Scientist: The target is a cytotoxic translational repressor of a toxin-antitoxin stability system from Candidatus Kaiserbacteria, or possibly one domain of it.

Its sequence is: MEWTFFFSQQAEKFLAHRHLPDTFAIEPVRRAIQKLMGEVVAVDLRKTSGKWVNCYRVRTGKVRVIFSINFERYHVLIEVVDNRGSVYR

The starting binder is this nanobody: QVQLVESGGGVVQPGRSLRLSCAASGSISNIISMGWYRQAPGKQRELVASIVTINGKTNYADSVKGRFTISRDNSKNTMYLQMNSLKPEDTAVYYCYAEKLYDDGGYLNSAYDYWGQGTQVTVSS

A model of the two together, with the target as the first chain:
């Protein structure tokens, strides 16, 4: 099965500004998906709240990715890619 | 804001074919996926087939793989479900859906599903 990833304008701008490929965000999210599906994967994954209710957060180094998943349709909405500590503003 | 109109349902014998259509109108920009769910009496609505609008990738329920084909006419806002080799187990109300993303300050958390009214498919001897 193949996951499709959609990026918010914020996420696209962050990656473009830092000259980072989409895989920079996709890779940690793929690991998060494996963990959510019951595999044993070492990943810093949390559910979010407030504005980002129904989303998950994954961290890789000093970067965070906030995303949501549709498990029926196999797609992911990547909402935020940012540096640690800025997302809740 | 998005209106979906299904057509093509009916009563057919096992082994026969039907083609469902779903025409989308209204505020149709930023639809990211379309597809079909079905609901048989006493069962939960289940995904049958979906298509991602930007790249044409499709997903099918295991129970319909090899028999059903979803397609989309890029010049029209119309989606089709070709249902071949129909079985009594395919009897259900078929609903088309469209998933639209709204720009909410550059974020995607405003994704919404729009649904048609449904079309009955009955496969019976």
């Amino acid at each position: 099965m193949e996951w499709t990833f959609f990026f918010s304008q914020q996420a696209e701008k962050f990656l473009a500004h830092r000259h980072l490929p989409d895989t920079f965000a996709i890779e940690p999210v793929r690991r998060a998906i494996q963990k959510l599906m019951g595999e044993v994967v070492a990943v810093d994954l949390r559910k979010t709240s407030g504005k980002w209710v129904n989303c998950y957060r994954v961290r890789t180094g000093k970067v965070r990715v906030i995303f949501s998943i549709n498990f029926e349709r196999y797609h992911v909405l990547i909402e935020v890619v940012d540096n640690r500590g800025s997302v809740y503003r | 804001q998005v209106q979906l109109v299904e057509s093509g349902g009916g009563v057919v014998q096992p082994g026969r074919s039907l083609r469902l259509s779903c025409a989308a109108s209204g505020s149709i920009s930023n639809i990211i996926s379309m597809g079909w769910y079905r609901q048989a009496p006493g069962k939960q609505r289940e995904l049958v087939a979906s298509i991602v609008t930007i790249n044409g990738k499709t997903n099918y329920a295991d129970s319909v793989k090899g028999r059903f084909t979803i397609s989309r006419d890029n010049s029209k806002n119309t989606m089709y479900l070709q249902m071949n080799s129909l079985k009594p187990e395919d009897t259900a109300v078929y609903y088309c859906y469209a998933e639209k993303l709204y720009d909410d300050g550059g974020y995607l958390n405003s994704a919404y599903d729009y649904w048609g009214q449904g079309t009955q498919v009955t496969v019976s001897s």

How does it sit?

Colleague: All the structures and outcomes here are computed, not measured. Numbering runs sequentially along each chain, without an antibody scheme. The binder's CDR1 and CDR2 lie against the target's T4, F6 and nearby E2. CDR3 reaches the strand residues L77 to V80, helical Q9 and Q10, and W52 in a loop. Target R73, in another loop, forms salt bridges with binder E99 and D113 and hydrogen bonds with Y97 and framework Y37.

Scientist: If K57N were the only difference from the start, would binding remain the same?

Colleague: No, it is predicted to increase. In CDR2, K57 packs against target E2, whereas the shorter asparagine hydrogen-bonds to it. Binder N55 also gains a hydrogen bond to target T4, and L47 meets target E72, so the loop may be settling more closely. This variant becomes the current lead.

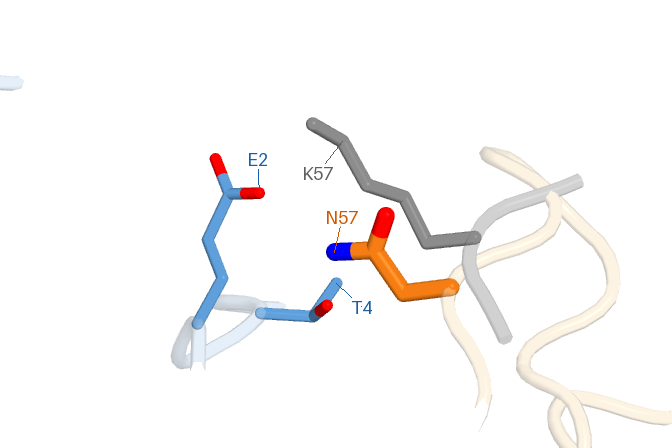
K57N beside target E2 and T4, with the old side chain gray, the new one orange and target residues blue. These views use one predicted model apiece and draw its polar contacts as dashes; the text follows the consensus of the predictions, so the two can differ.

Scientist: Does D103N+Y107D strengthen the binder's hold?

Colleague: No, predicted binding stays roughly where it was. In CDR3, position 103 loses its hydrogen bond to target Q9. Aspartate at 107 still touches target Q10 but gives up the tyrosine's packing against W52, E79 and V80. The contacts don't explain why that costs so little. Neither change is kept.

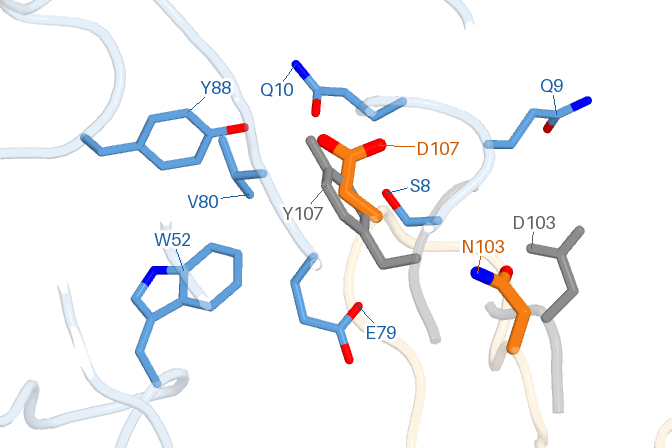
D103N+Y107D near target Q9, Q10, W52, E79 and V80.

Scientist: True or false: with G106H+L108F, the binder no longer binds as well as the current lead.

Colleague: False; it is predicted to bind far better. G106 has a backbone hydrogen bond to target Q9, while H106 bonds to both Q9 and Q10 that way and adds a bond to S8. F108 keeps the leucine's contacts with target F6, F7, S8 and L77 and its backbone bond to E79, and now packs against E79 too. Binder Y107 also reaches target K51. The larger ring plausibly fills this partly hydrophobic patch better, though either change could account for the gain. Both go into the current lead.

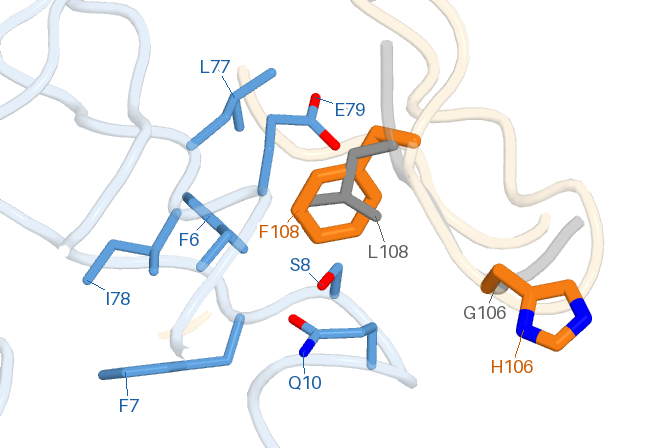
G106H+L108F against target F6, F7, S8, Q10, L77 and E79.

Scientist: Is binding better after D113N, or not?

Colleague: It's far worse in the prediction. D113, in CDR3, forms a salt bridge with target R73, and with asparagine the binder has no reliable placement. The two side chains are nearly the same size, which points to the negative charge as what matters.

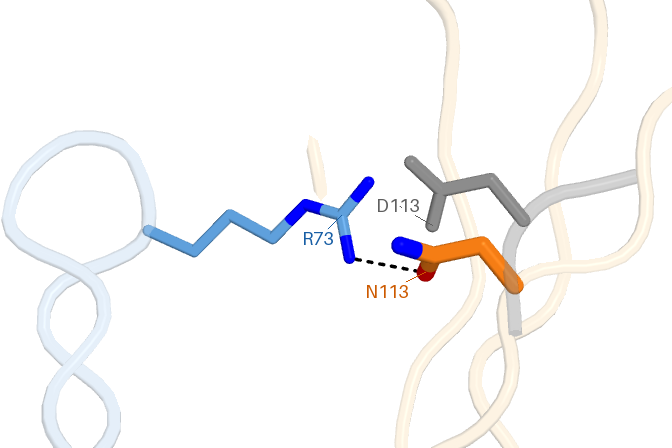
D113N beside target R73.

Scientist: Is binding lost with T58V+G105S?

Colleague: Yes, predicted binding declines sharply. Position 58 in CDR2 makes no lasting target contact as either residue, and 105 only grazes target Q9 either way. Binder Y107 loses target K51, but the contacts hardly explain so large a drop. Glycine may allow a CDR3 bend that serine resists, or T58 may support CDR2.

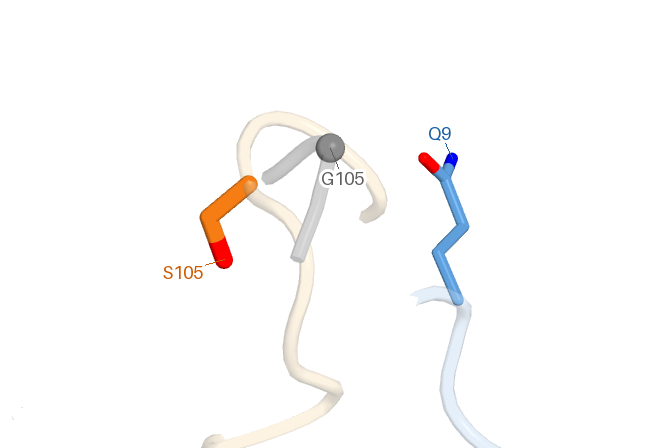
G105S near target Q9.

Scientist: Would binding stay the same with L101F+D103L?

Colleague: No, it is expected to fall a long way. In CDR3, L101 rests on target F6 and L77, and phenylalanine keeps neither contact. Leucine at 103 cannot make the aspartate's hydrogen bond to target Q9, and Y107 again leaves K51. An earlier variant lost that Q9 bond with little effect, so I suspect a poorly fitting ring at 101, though the changes aren't separated.

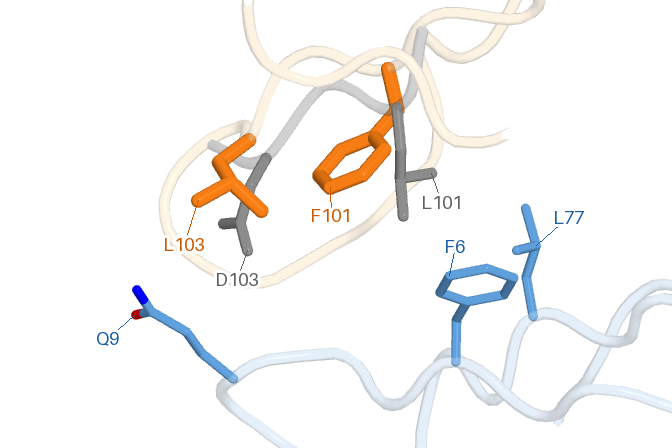
L101F+D103L near target F6, Q9 and L77.

Scientist: Does N55T+D113Y tighten the hold?

Colleague: No, modelled binding gets much weaker, with no dependable arrangement of the complex. The changes replace the asparagine that hydrogen-bonds to target T4 and the aspartate that pairs with target R73. Losing that charge was very costly on its own, so this says little about threonine at 55.

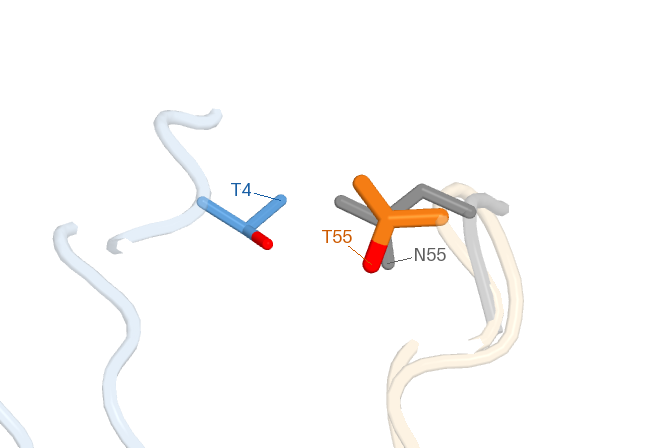
N55T near target T4, with the variant laid onto the earlier design's pose.

Scientist: True or false: I54P binds less well than the current lead.

Colleague: True, it is predicted to bind less well. I54 in CDR2 spans target T4 and F6, while proline touches only F6. Binder V52 picks up F6, apparently without making up the loss. Proline's shorter reach or its constrained backbone could be responsible.

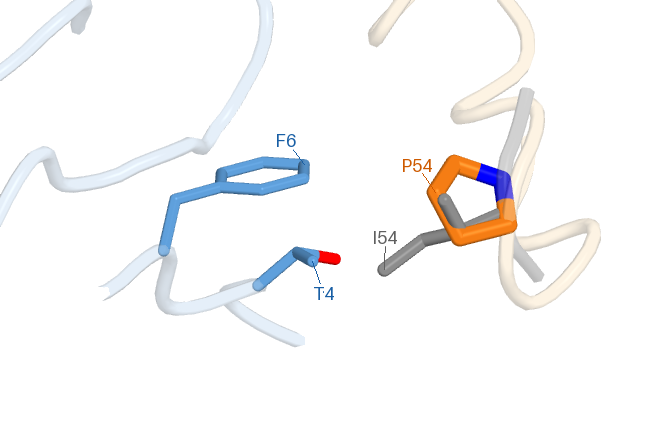
I54P against target T4 and F6.

Scientist: Is binding better after I32V+Y97K?

Colleague: No, the prediction is far worse, and the binder finds no convincing position. In the current lead, I32 in CDR1 packs against target F6 and H75, and Y97 in CDR3 both lies against and hydrogen-bonds to target R73. Valine offers less hydrophobic surface, and lysine would put a positive charge beside the arginine. Either could hurt.

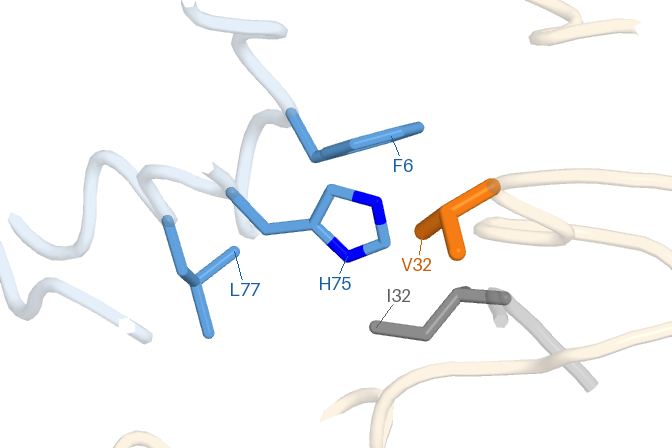
I32V near target F6, H75 and L77.

Scientist: Is binding lost with V52I+S110G?

Colleague: No, it is predicted to improve. Binder V52 touches target T4, and isoleucine, one carbon larger, keeps that contact while reaching H75 on the neighbouring strand. Position 110 in CDR3 has no persistent target contact before or after. The extra packing is the visible explanation, but glycine might also ease the loop's shape. The pair joins the current lead.

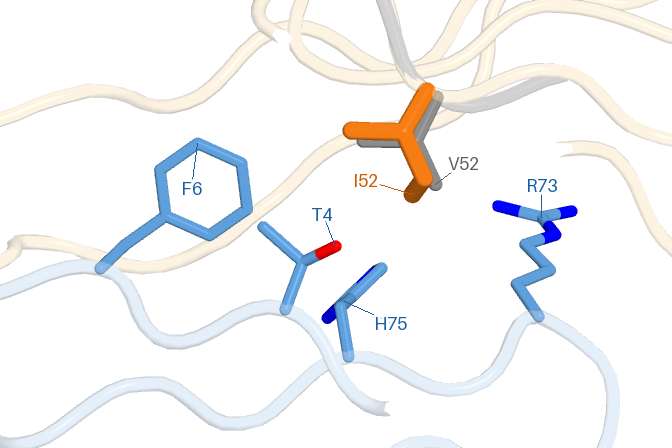
V52I among target T4, F6, R73 and H75.

Scientist: If I54V+Y97S were the only difference, would binding be unchanged?

Colleague: No, it is predicted to decrease. Valine at 54 keeps target F6 but loses T4, as proline did. Serine at 97 still hydrogen-bonds to target R73 but lacks the ring that packed against it. Binder S33 gains a hydrogen bond to R73, while Y37 stops packing there. Polar contacts alone don't seem to replace the lost packing.

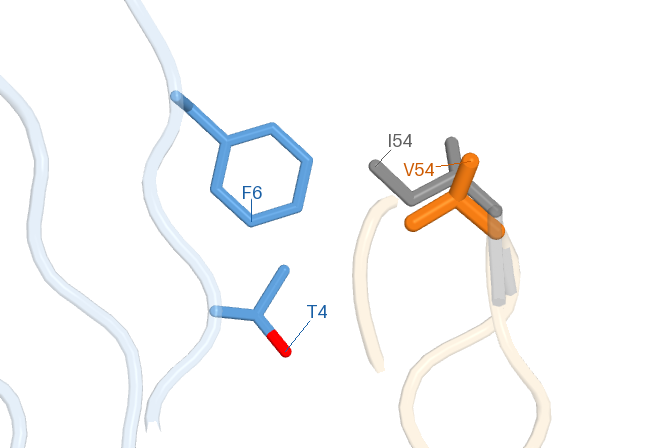
I54V beside target T4 and F6.

Scientist: Does H106F strengthen binding?

Colleague: No, computed binding is about the same. Phenylalanine keeps the backbone hydrogen bonds to target Q9 and Q10 and adds packing against Q10. This position seems to work mainly through its backbone, which either ring allows. The current lead keeps histidine.

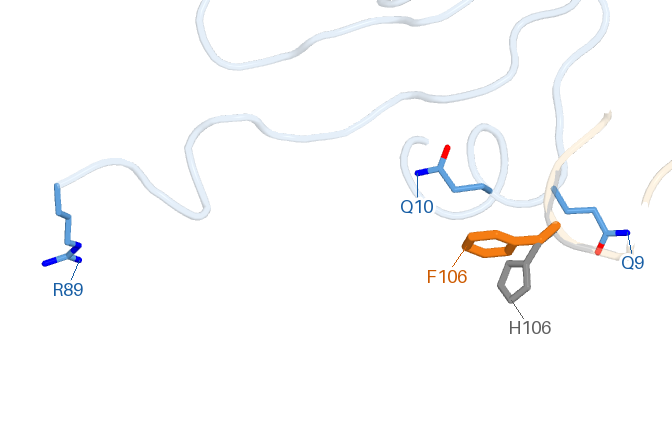
H106F near target Q9, Q10 and R89.

Scientist: True or false: with I52N+I54M, the binder falls behind the current lead.

Colleague: True, and by a wide margin in the prediction, with no trustworthy binding geometry. These CDR2 isoleucines together cover target T4, F6 and H75. Asparagine brings a polar group into that packing, and methionine swaps a compact branched shape for a flexible one. Their shares of the loss are unknown.

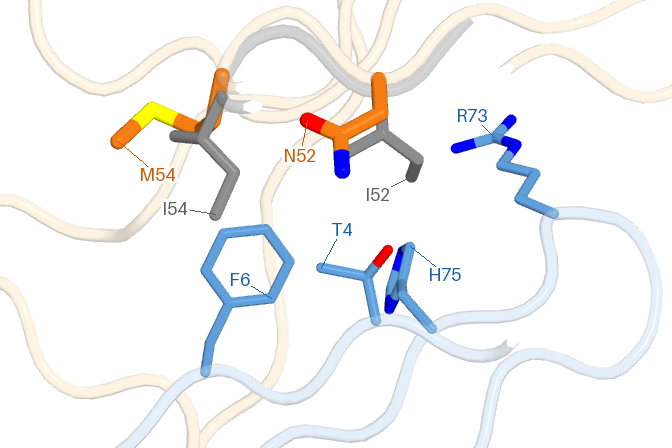
I52N+I54M near target T4, F6, R73 and H75, with the variant laid onto the earlier design's pose.

Scientist: Is binding better after Y97E+G105D, or not?

Colleague: It's predicted to be much worse, and the binder's placement becomes uncertain. Glutamate might seem a good partner for target R73, but it removes the tyrosine ring and adds an acid where binder E99 and D113 already serve. Aspartate also replaces the glycine that skims target Q9, and the earlier variant replacing that glycine fared badly too.

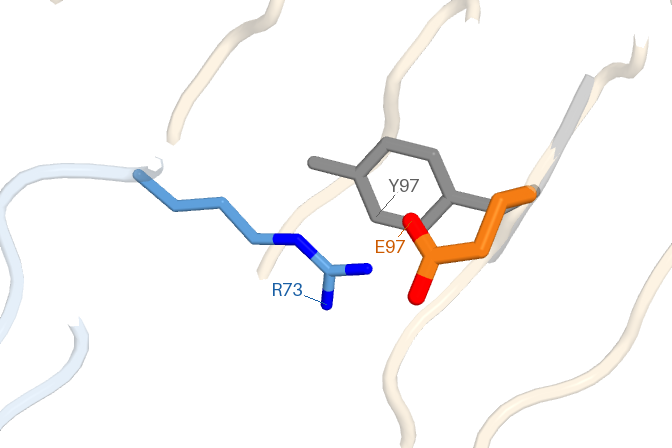
Y97E beside target R73, with the variant laid onto the earlier design's pose.

Scientist: Is binding lost with I32H+Y107W?

Colleague: Yes, modelled binding drops steeply, leaving no credible pose. Histidine puts a polar ring where I32 meets target F6 and H75. Tryptophan needs more room than Y107, which lies against target Q10, K51, W52 and V80. Either might disturb the fit.

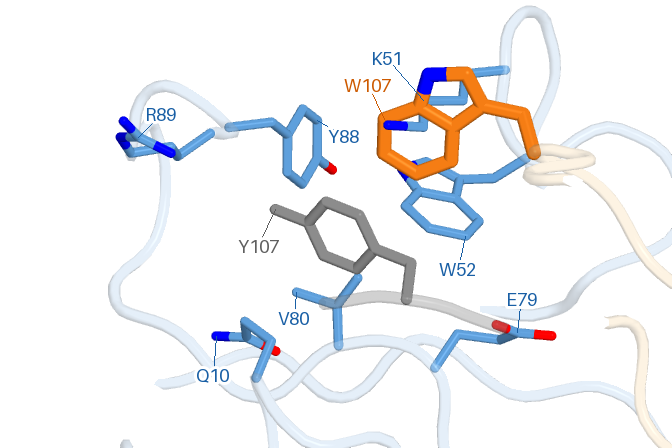
Y107W among target Q10, K51, W52 and V80, with the variant laid onto the earlier design's pose.

Scientist: Would Y97K+H106Y leave binding the same?

Colleague: No, a large decrease is predicted, without a settled position on the target. H106 holds target Q9 and Q10 through its backbone, and phenylalanine was tolerated there, so tyrosine is the weaker suspect. More likely the trouble is lysine, which removes the ring against target R73 and brings like charges together.

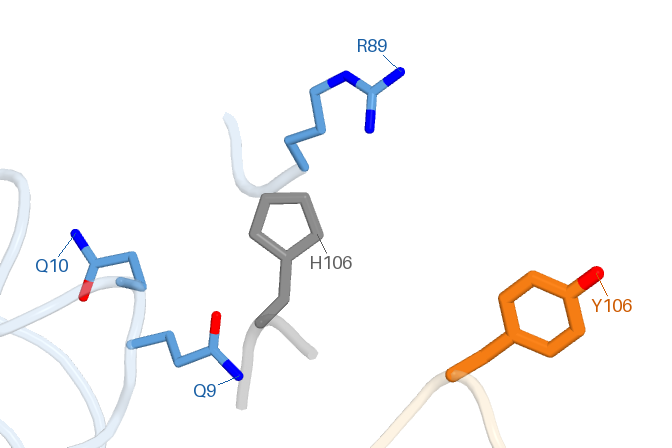
H106Y near target Q9, Q10 and R89, with the variant laid onto the earlier design's pose.

Scientist: Does D113W strengthen the hold?

Colleague: No, predicted binding gets far weaker, and no reliable complex emerges. A bulky, neutral ring cannot form the aspartate's salt bridge to target R73. Since the much smaller asparagine also fared badly, lost charge is the simplest explanation.

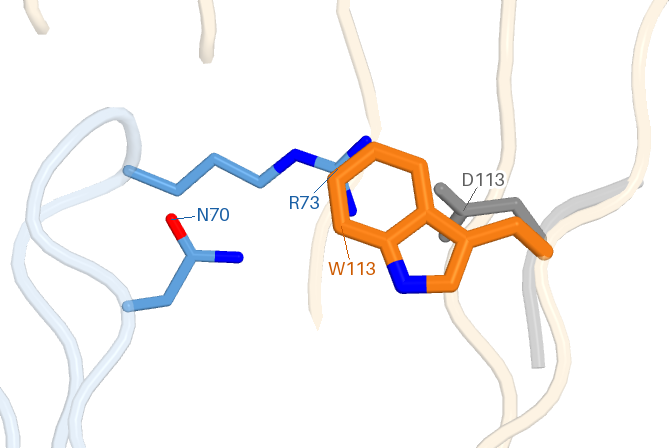
D113W near target N70 and R73, with the variant laid onto the earlier design's pose.

Scientist: Which design comes out best overall?

Colleague: The one carrying V52I+K57N+G106H+L108F+S110G. It is predicted to bind far better than the start, with a confidently modelled interface.

Its sequence is: QVQLVESGGGVVQPGRSLRLSCAASGSISNIISMGWYRQAPGKQRELVASIITINGNTNYADSVKGRFTISRDNSKNTMYLQMNSLKPEDTAVYYCYAEKLYDDGHYFNGAYDYWGQGTQVTVSS

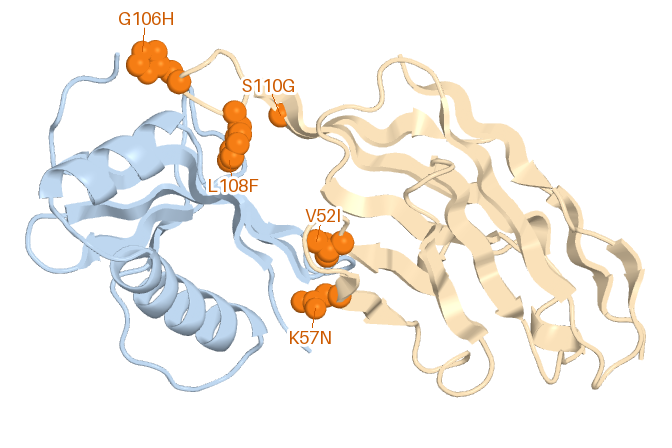
The whole final complex, with the target pale blue, the binder pale orange and side chains that differ from the start shown as orange spheres.

Scientist: So what does this target want from a binder?

Colleague: The predictions favor surrounding target R73 with the binder's acidic D113 and E99 and aromatic Y37 and Y97. The evidence is clearest for aspartate at 113, and every variant replacing Y97 also lost ground, though always with a second change.

Over target T4, F6, H75 and L77, they favor branched hydrophobic side chains: isoleucine at binder 32, 52 and 54, and leucine at 101. Further along CDR3, they favor phenylalanine at 108 together with histidine or phenylalanine at 106, whose backbone bonds to target Q9 and Q10. Asparagine does better than lysine at 57, although it has no steady contact in the final complex.

They argue against removing the charge at 113, placing lysine near target R73, or shortening I54. With less certainty, they also discourage polar residues at 32 and 52, larger side chains at 101 and 107, and replacing G105.